A minibinder for Armadillo repeat-containing protein 8

Our target was Armadillo repeat-containing protein 8 from Rhabditida, possibly a single domain of it: MPQTLQASAGALQNLAACQFDPSVNVRACVRTEKGLPVLVELLRLHDDKVVCAVTTALRNLSLDQRNRELIGKYAMKDLVAKLPQAGQGCRDPSVSDATVGAVLGILFETVRHSADFTRNIHECGGTERLRSLASSYPVYSGRICKYASQVLWILV

We began with this 87-residue minibinder: RRRWELFIEFMQELFSVLLRAKERRGRNLSSSSREDERLAAFERLFWALFDNVDDDDDIDDDELDRIMSAFYKGGFDVEEILRRDRR

Predicted starting complex, target first:
Amino acid sequence: MPQTLQASAGALQNLAACQFDPSVNVRACVRTEKGLPVLVELLRLHDDKVVCAVTTALRNLSLDQRNRELIGKYAMKDLVAKLPQAGQGCRDPSVSDATVGAVLGILFETVRHSADFTRNIHECGGTERLRSLASSYPVYSGRICKYASQVLWILV
Amino acid sequence: RRRWELFIEFMQELFSVLLRAKERRGRNLSSSSREDERLAAFERLFWALFDNVDDDDDIDDDELDRIMSAFYKGGFDVEEILRRDRR
Repeated sequence: MPQTLQASAGALQNLAACQFDPSVNVRACVRTEKGLPVLVELLRLHDDKVVCAVTTALRNLSLDQRNRELIGKYAMKDLVAKLPQAGQGCRDPSVSDATVGAVLGILFETVRHSADFTRNIHECGGTERLRSLASSYPVYSGRICKYASQVLWILV
Repeated sequence: RRRWELFIEFMQELFSVLLRAKERRGRNLSSSSREDERLAAFERLFWALFDNVDDDDDIDDDELDRIMSAFYKGGFDVEEILRRDRR
């Protein structure tokens, strides 16, 4: 039931601004208004501008323990799917480097606080995608390779 | 320019060595404590160096030489470590 449509629209506007300084209110609003299912559905869109905004917001939301638990339980498959497939040797043109970086940040926050989601990431193929990213320079920037290495280090 | 690219590629090779060593430690805890301490020191130095990597850097050759010199001065022969891992 979309009784939270106005709150969801407000959350999306705040997500567009989150790249600079997202508020605690946005993090709480997403939890209490069932915003996470909306954000997960938005990850599936083929519009990287939307996906980048959503992953950036999820990165900021992942600073909160309760949100990390929800993200780890419900969003992990869709987040891992944004990373380039292992063994491709080339960039996925449908997904920006900013989106890839945001996903790596979410994964990092999730796994450094708890081992509960390590198997989930592994089962989604995330470990192999991270191995490929960690050795992908110069296809991906050194910064992305570093972030992928940081996540992979925790998972192994 | 080309030296920065070589540095990143080199750091990727070192990471693969560290990762394999971590995987071996996870499977076999009978390793000596001295070897574990050296690996932990290598790990700390590696991440301290890798922290300098970002998208905006084009580190000049003098700064790169200083970074690599600090790494070798930290007591690690990187080429020997890479050879040992490939045995």

Every structure and outcome here was predicted by a model, and none was measured in an experiment.

The site lay mostly between Arg131 and Val156 of the target. The binder's first helix ran from the target loop carrying Tyr137 to a hydrophobic patch around Leu152, Trp153 and Val156. Its second helix also met Trp153 and, with the following loop, reached target Lys146 and Gly142. Each candidate was made from the best design so far, which we'll call the template, and compared with it.

The first candidate carried F50S and V53E. Binder Phe50, in the second helix, rested on target Lys146, and Val53, in the loop, on target Gly142. Predicted binding was reduced, and the binder could not be placed reliably. Trading two hydrophobic side chains for polar ones may have loosened this end of the interface.

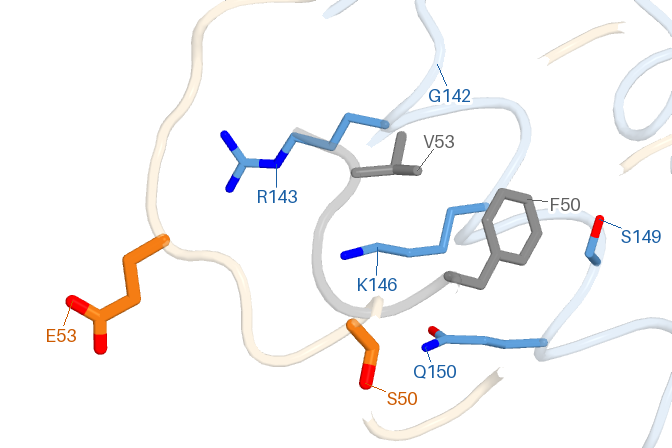
F50S and V53E laid onto the template's pose near target Gly142 and Lys146, with old side chains gray, new ones orange and target residues blue. Throughout, dashed lines are the polar contacts of just the one model drawn; the text follows the consensus of the predictions, so the two can differ.

Next came I8M and F15L in the first helix. Binder Ile8 touched target Tyr137, while Phe15 sat among target Ala134, Ser149, Leu152 and Trp153. The modelled interaction got weaker. Met8 still reached Tyr137, but Leu15 kept only Ser149, and binder Gln12 lost its hydrogen bond to the Ala134 backbone. Leucine probably could not fill the space left by the ring.

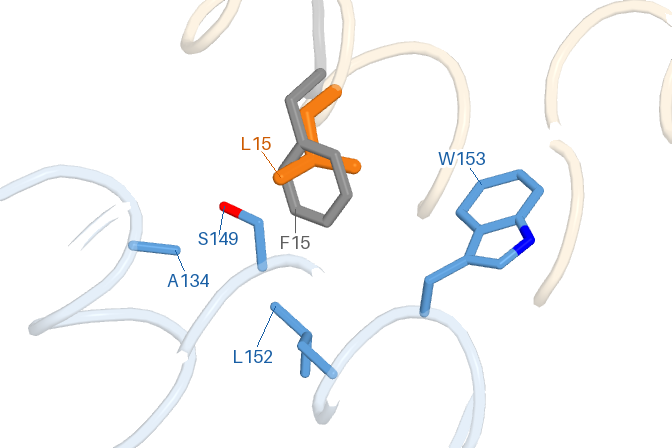
F15L among target Ala134, Ser149, Leu152 and Trp153.

F10A and M11F changed two first-helix residues that had no lasting contact with the target. The pair was predicted to strengthen binding, and this candidate became the template. Ala10 made no steady contact, and Phe11 only grazed target Ser149. In the second helix, however, binder Phe42 gained target Trp153, and Phe46 gained Ser149 and Gln150, while binder Trp47 left Ser149 and Val53 left Gly142. The helices may have settled differently against each other, though neither replacement can be credited alone.

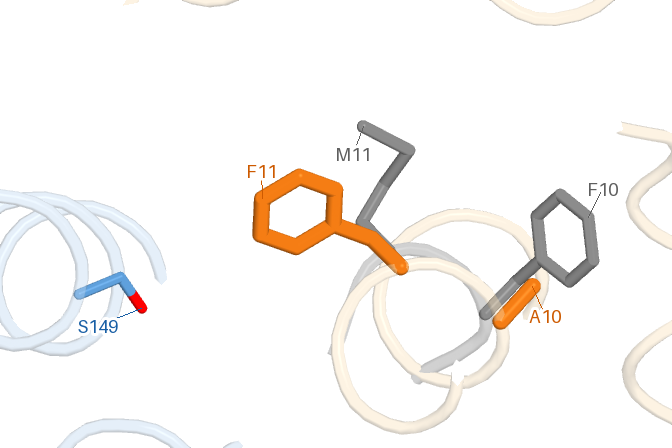
M11F and F10A, shown with target Ser149.

I8M then returned alongside N52G. Binder Ile8 lay against target Tyr137, and Asn52, in the loop, had no steady partner on the target. Predicted binding improved, and both replacements were kept. Met8 stayed on Tyr137, while binder Gln12 moved its hydrogen bonding from the backbone of target Ala134 to that of Ser136 and Tyr137. A flexible methionine or a more pliable loop could have allowed that shift. The result also pointed to F15L as the likelier cause of the earlier loss.

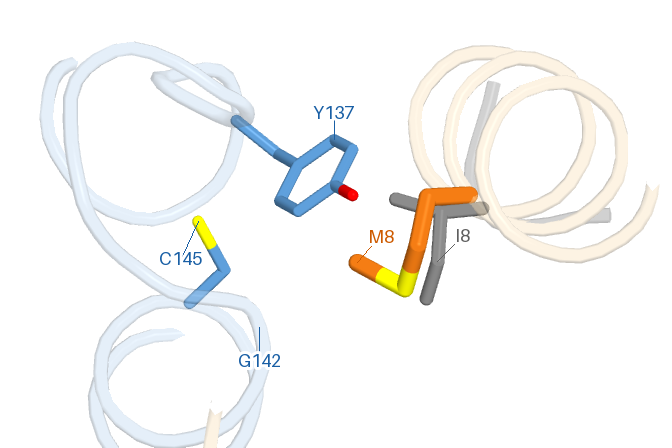
I8M beside target Tyr137, Gly142 and Cys145.

Farther along the first helix came L18A and L19F. Both binder leucines touched target Trp153, and Leu19 also met Leu152 and Val156. These replacements were predicted to weaken binding. All those contacts survived, and Phe19 added target Arg131, so the partners alone did not explain it. Alanine may have covered too little of the tryptophan, or phenylalanine may have fitted awkwardly.

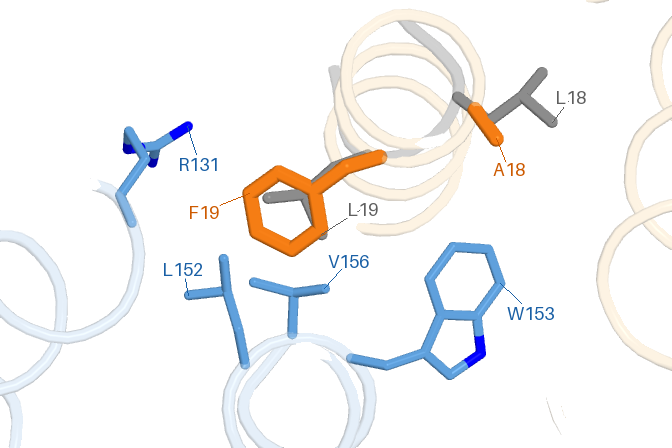
L19F and L18A with target Arg131, Leu152, Trp153 and Val156.

The next candidate combined K22R in the first helix with F42M in the second. Both old residues leaned on target Trp153, and binder Lys22 also hydrogen-bonded to the backbone of Trp153 and Val156. The modelled interaction got much weaker. Arg22 still touched the tryptophan but made neither bond, and Met42 had no steady contact. Binder Leu39 also lost Trp153, and Phe46 lost Ser149 and Gln150, although the Phe50 backbone gained a hydrogen bond to target Lys146. The grip around the tryptophan seemed to have loosened from both sides.

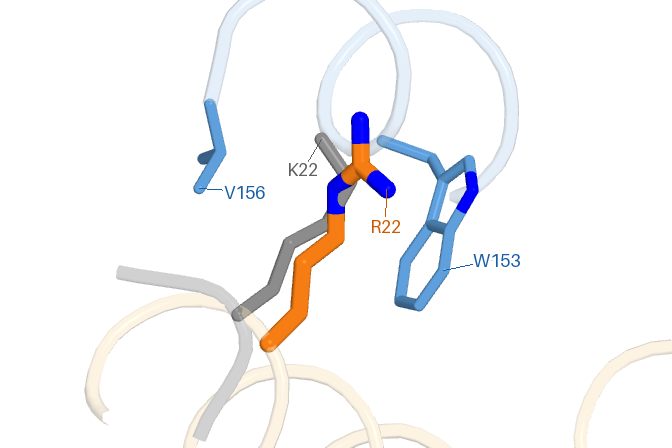
K22R next to target Trp153 and Val156.

M8L and F11H revisited the first helix, where Met8 rested on target Tyr137 and Phe11 brushed target Ser149. Predicted binding was greatly reduced, and no dependable bound arrangement emerged. The more polar histidine might have disturbed packing within the binder, or the branched leucine might have suited Tyr137 poorly.

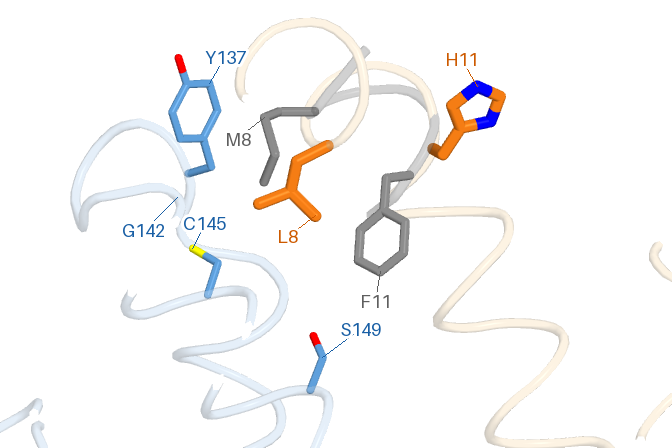
M8L and F11H with target Tyr137, Gly142, Cys145 and Ser149.

L18F and E43D altered one residue in each interface helix, both lying against target Trp153. Predicted binding was essentially unchanged, so the template stayed. Phe18 kept the contact, and Asp43 hydrogen-bonded to the tryptophan. Binder Lys22 gained packing against target Val156, while Gln12 lost its bond to the target Tyr137 backbone. Each replacement preserved its position's hydrophobic or acidic character, which may be why the pair was tolerated.

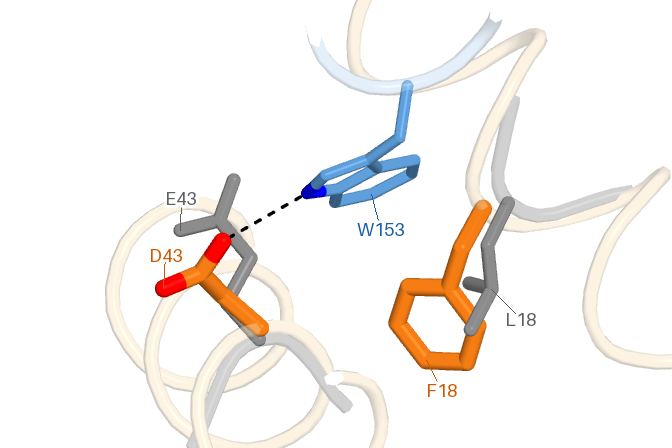
E43D and L18F around target Trp153.

Then came E23L and D54A. Binder Glu23, in the first helix, formed a salt bridge with target Arg131 and touched Val156. Asp54, in the binder's loop, skimmed target Arg143, Lys146 and Tyr147. The modelled interaction weakened. Leu23 retained only Val156, and Ala54 just grazed Arg143. Removing two negative charges near basic target residues, and the salt bridge with them, was the likely cost.

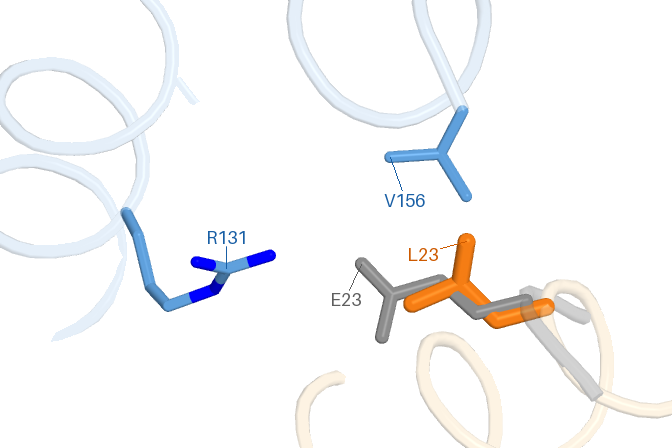
E23L near target Arg131 and Val156.

Q12E and E23P both fell in the first helix. Binder Gln12 touched target Ser135 and Tyr137 and bonded to that loop's backbone, while Glu23 met target Arg131 and Val156. The pair was predicted to weaken binding severely, leaving the binder's placement uncertain. Either could have been responsible: charged glutamate cannot donate hydrogen bonds as glutamine does, and proline both removes a charge and strains a helix.

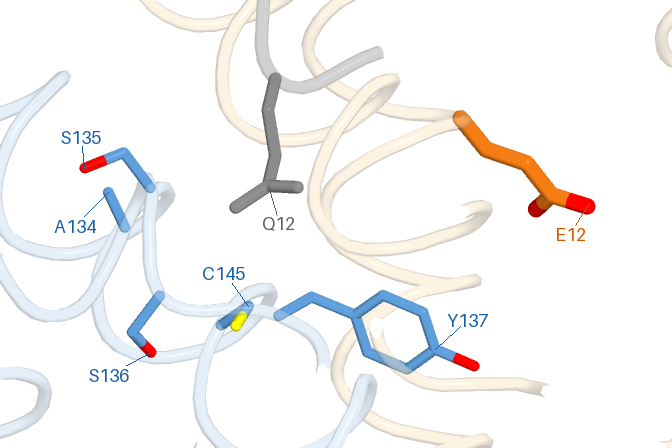
Q12E laid onto the template's pose beside target Ser135, Ser136 and Tyr137.

Another candidate paired E9Y in the first helix with S31I in a loop. Neither old residue had a steady contact with the target. The modelled interaction got stronger, and this became the template. Tyr9 now lay against target Tyr137 and Pro138, while Ile31 found no lasting partner. Aromatic rings pack well against proline and each other, so the tyrosine offered a plausible explanation, although it was never tested alone.

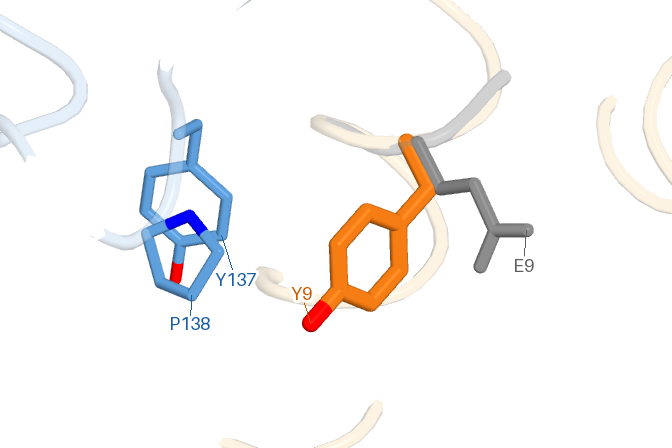
E9Y with target Tyr137 and Pro138.

F11W and F42M followed. Binder Phe11 lightly touched target Ser149, and Phe42 rested on target Trp153. Predicted binding fell sharply. Yet Trp11 packed against Ser149 and hydrogen-bonded to it, and Met42 still reached Trp153. Binder Asp56 lost a hydrogen bond to the target Arg143 backbone, but the contacts hardly explained so large a drop. Altered packing between the helices was one possibility.

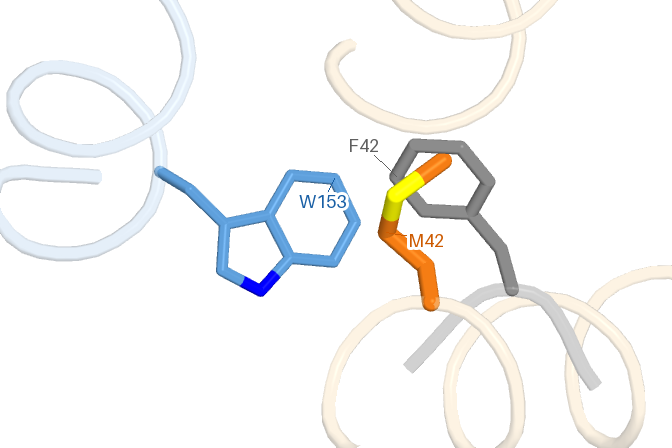
F42M beside target Trp153.

With L39I and D51A, the changes were to second-helix Leu39, which touched target Trp153, and loop residue Asp51, which had no steady target contact. The modelled interaction became far weaker. Ile39 kept Trp153, and binder Met8 lost target Gly142, which left the result largely unexplained. Isoleucine's branching near the backbone may have suited the helix less well, or the aspartate may have supported the loop.

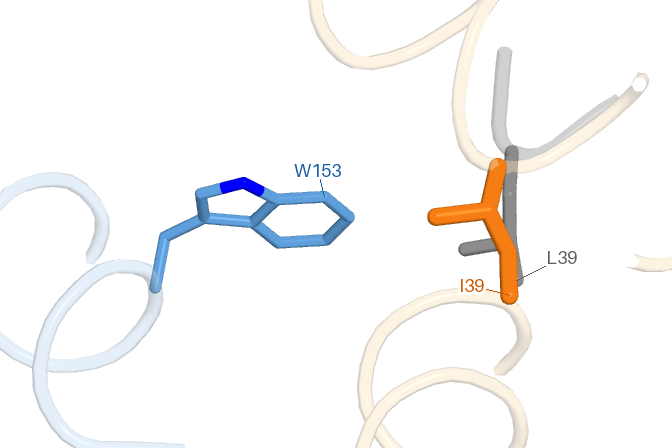
L39I beside target Trp153.

F42M appeared again, now with V53E. Binder Phe42 lay on target Trp153, and Val53 only skirted target Lys146. This combination was predicted to weaken binding greatly. Met42 held Trp153, and Glu53 had no steady contact. Binder Trp47 lost target Gln150 and Ile154, and Asp56 again lost its bond to target Arg143, suggesting that the second helix and its loop had shifted.

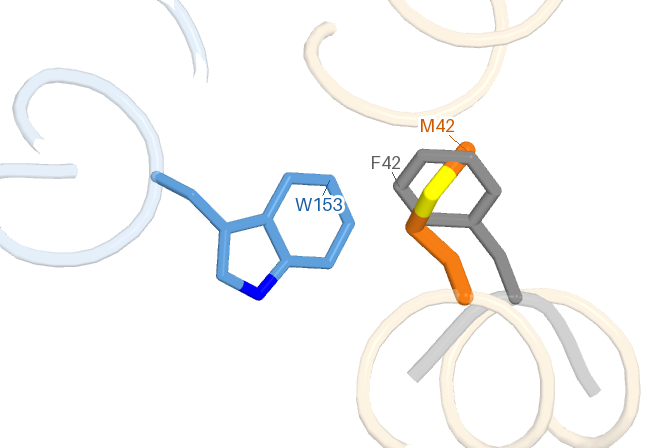
F42M, from the candidate with V53E, at target Trp153.

L19V and V78E changed first-helix Leu19, which met target Leu152, Trp153 and Val156, and fourth-helix Val78, which had no lasting target contact. Predicted binding was much reduced. Val19 no longer reached Val156, Glu78 made no steady contact, and binder Asp56 lost target Ser141. Valine was perhaps too short, though a new charge at position 78 could also have disturbed the binder's fold.

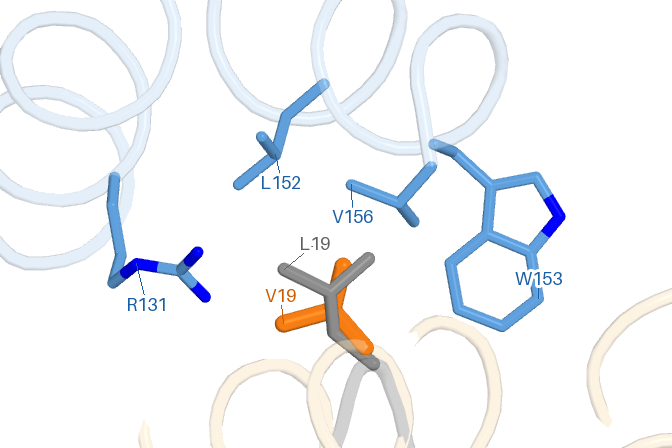
L19V with target Arg131, Leu152, Trp153 and Val156.

M8Q and F50E replaced binder Met8, which touched target Tyr137 and Gly142, and Phe50, which rested on target Lys146. The modelled interaction got weaker. Gln8 kept only Tyr137, and Glu50 made a backbone hydrogen bond with Lys146 in place of the packing. Binder Asp56 lost its hold on target Ser141 and Arg143. No salt bridge to the lysine appeared, so covering its hydrocarbon stem may have mattered more than matching its charge.

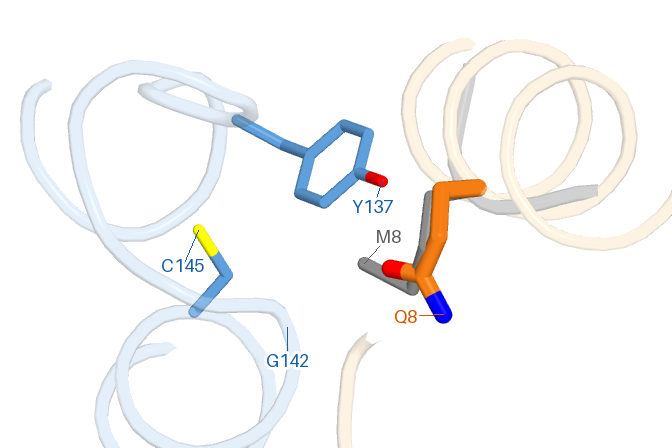
M8Q near target Tyr137, Gly142 and Cys145.

The best design therefore carried I8M, E9Y, F10A, M11F, S31I and N52G. Its interface was modelled with confidence, and its predicted binding was greatly improved over the start. Here is its sequence: RRRWELFMYAFQELFSVLLRAKERRGRNLSISSREDERLAAFERLFWALFDGVDDDDDIDDDELDRIMSAFYKGGFDVEEILRRDRR

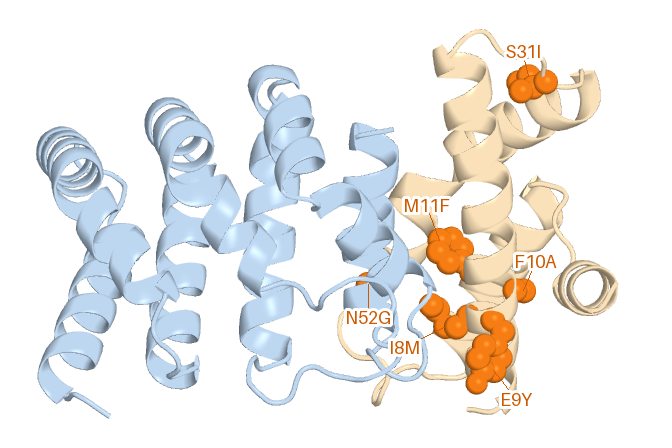
The whole final complex, with the target pale blue, the binder pale orange and side chains that differ from the start as orange spheres.

So what did this target want? The predictions favored surrounding target Trp153 and its neighbors with sizeable hydrophobic side chains: binder Phe15, Leu18, Leu19, Leu39, Phe42, Phe46 and Trp47. An acidic residue at binder position 43 joined them, and aspartate there was tolerated together with phenylalanine at 18. The favored design also placed Met8 and Tyr9 against target Tyr137, and Phe50 against target Lys146. Its polar anchors were Gln12, Lys22, Asp54 and Asp56, making hydrogen bonds, and Glu23, pairing with target Arg131.

The predictions argued against shrinking binder Phe15 or Leu19, making position 50 polar, or removing the charge at 23. Candidates with histidine or tryptophan at 11, glutamate at 12, arginine at 22 or isoleucine at 39 also fared badly, as did every one with methionine at 42. Because the replacements came in pairs, each of these lessons remains an inference, but together they favored close hydrophobic packing with the existing hydrogen bonds and salt bridge preserved.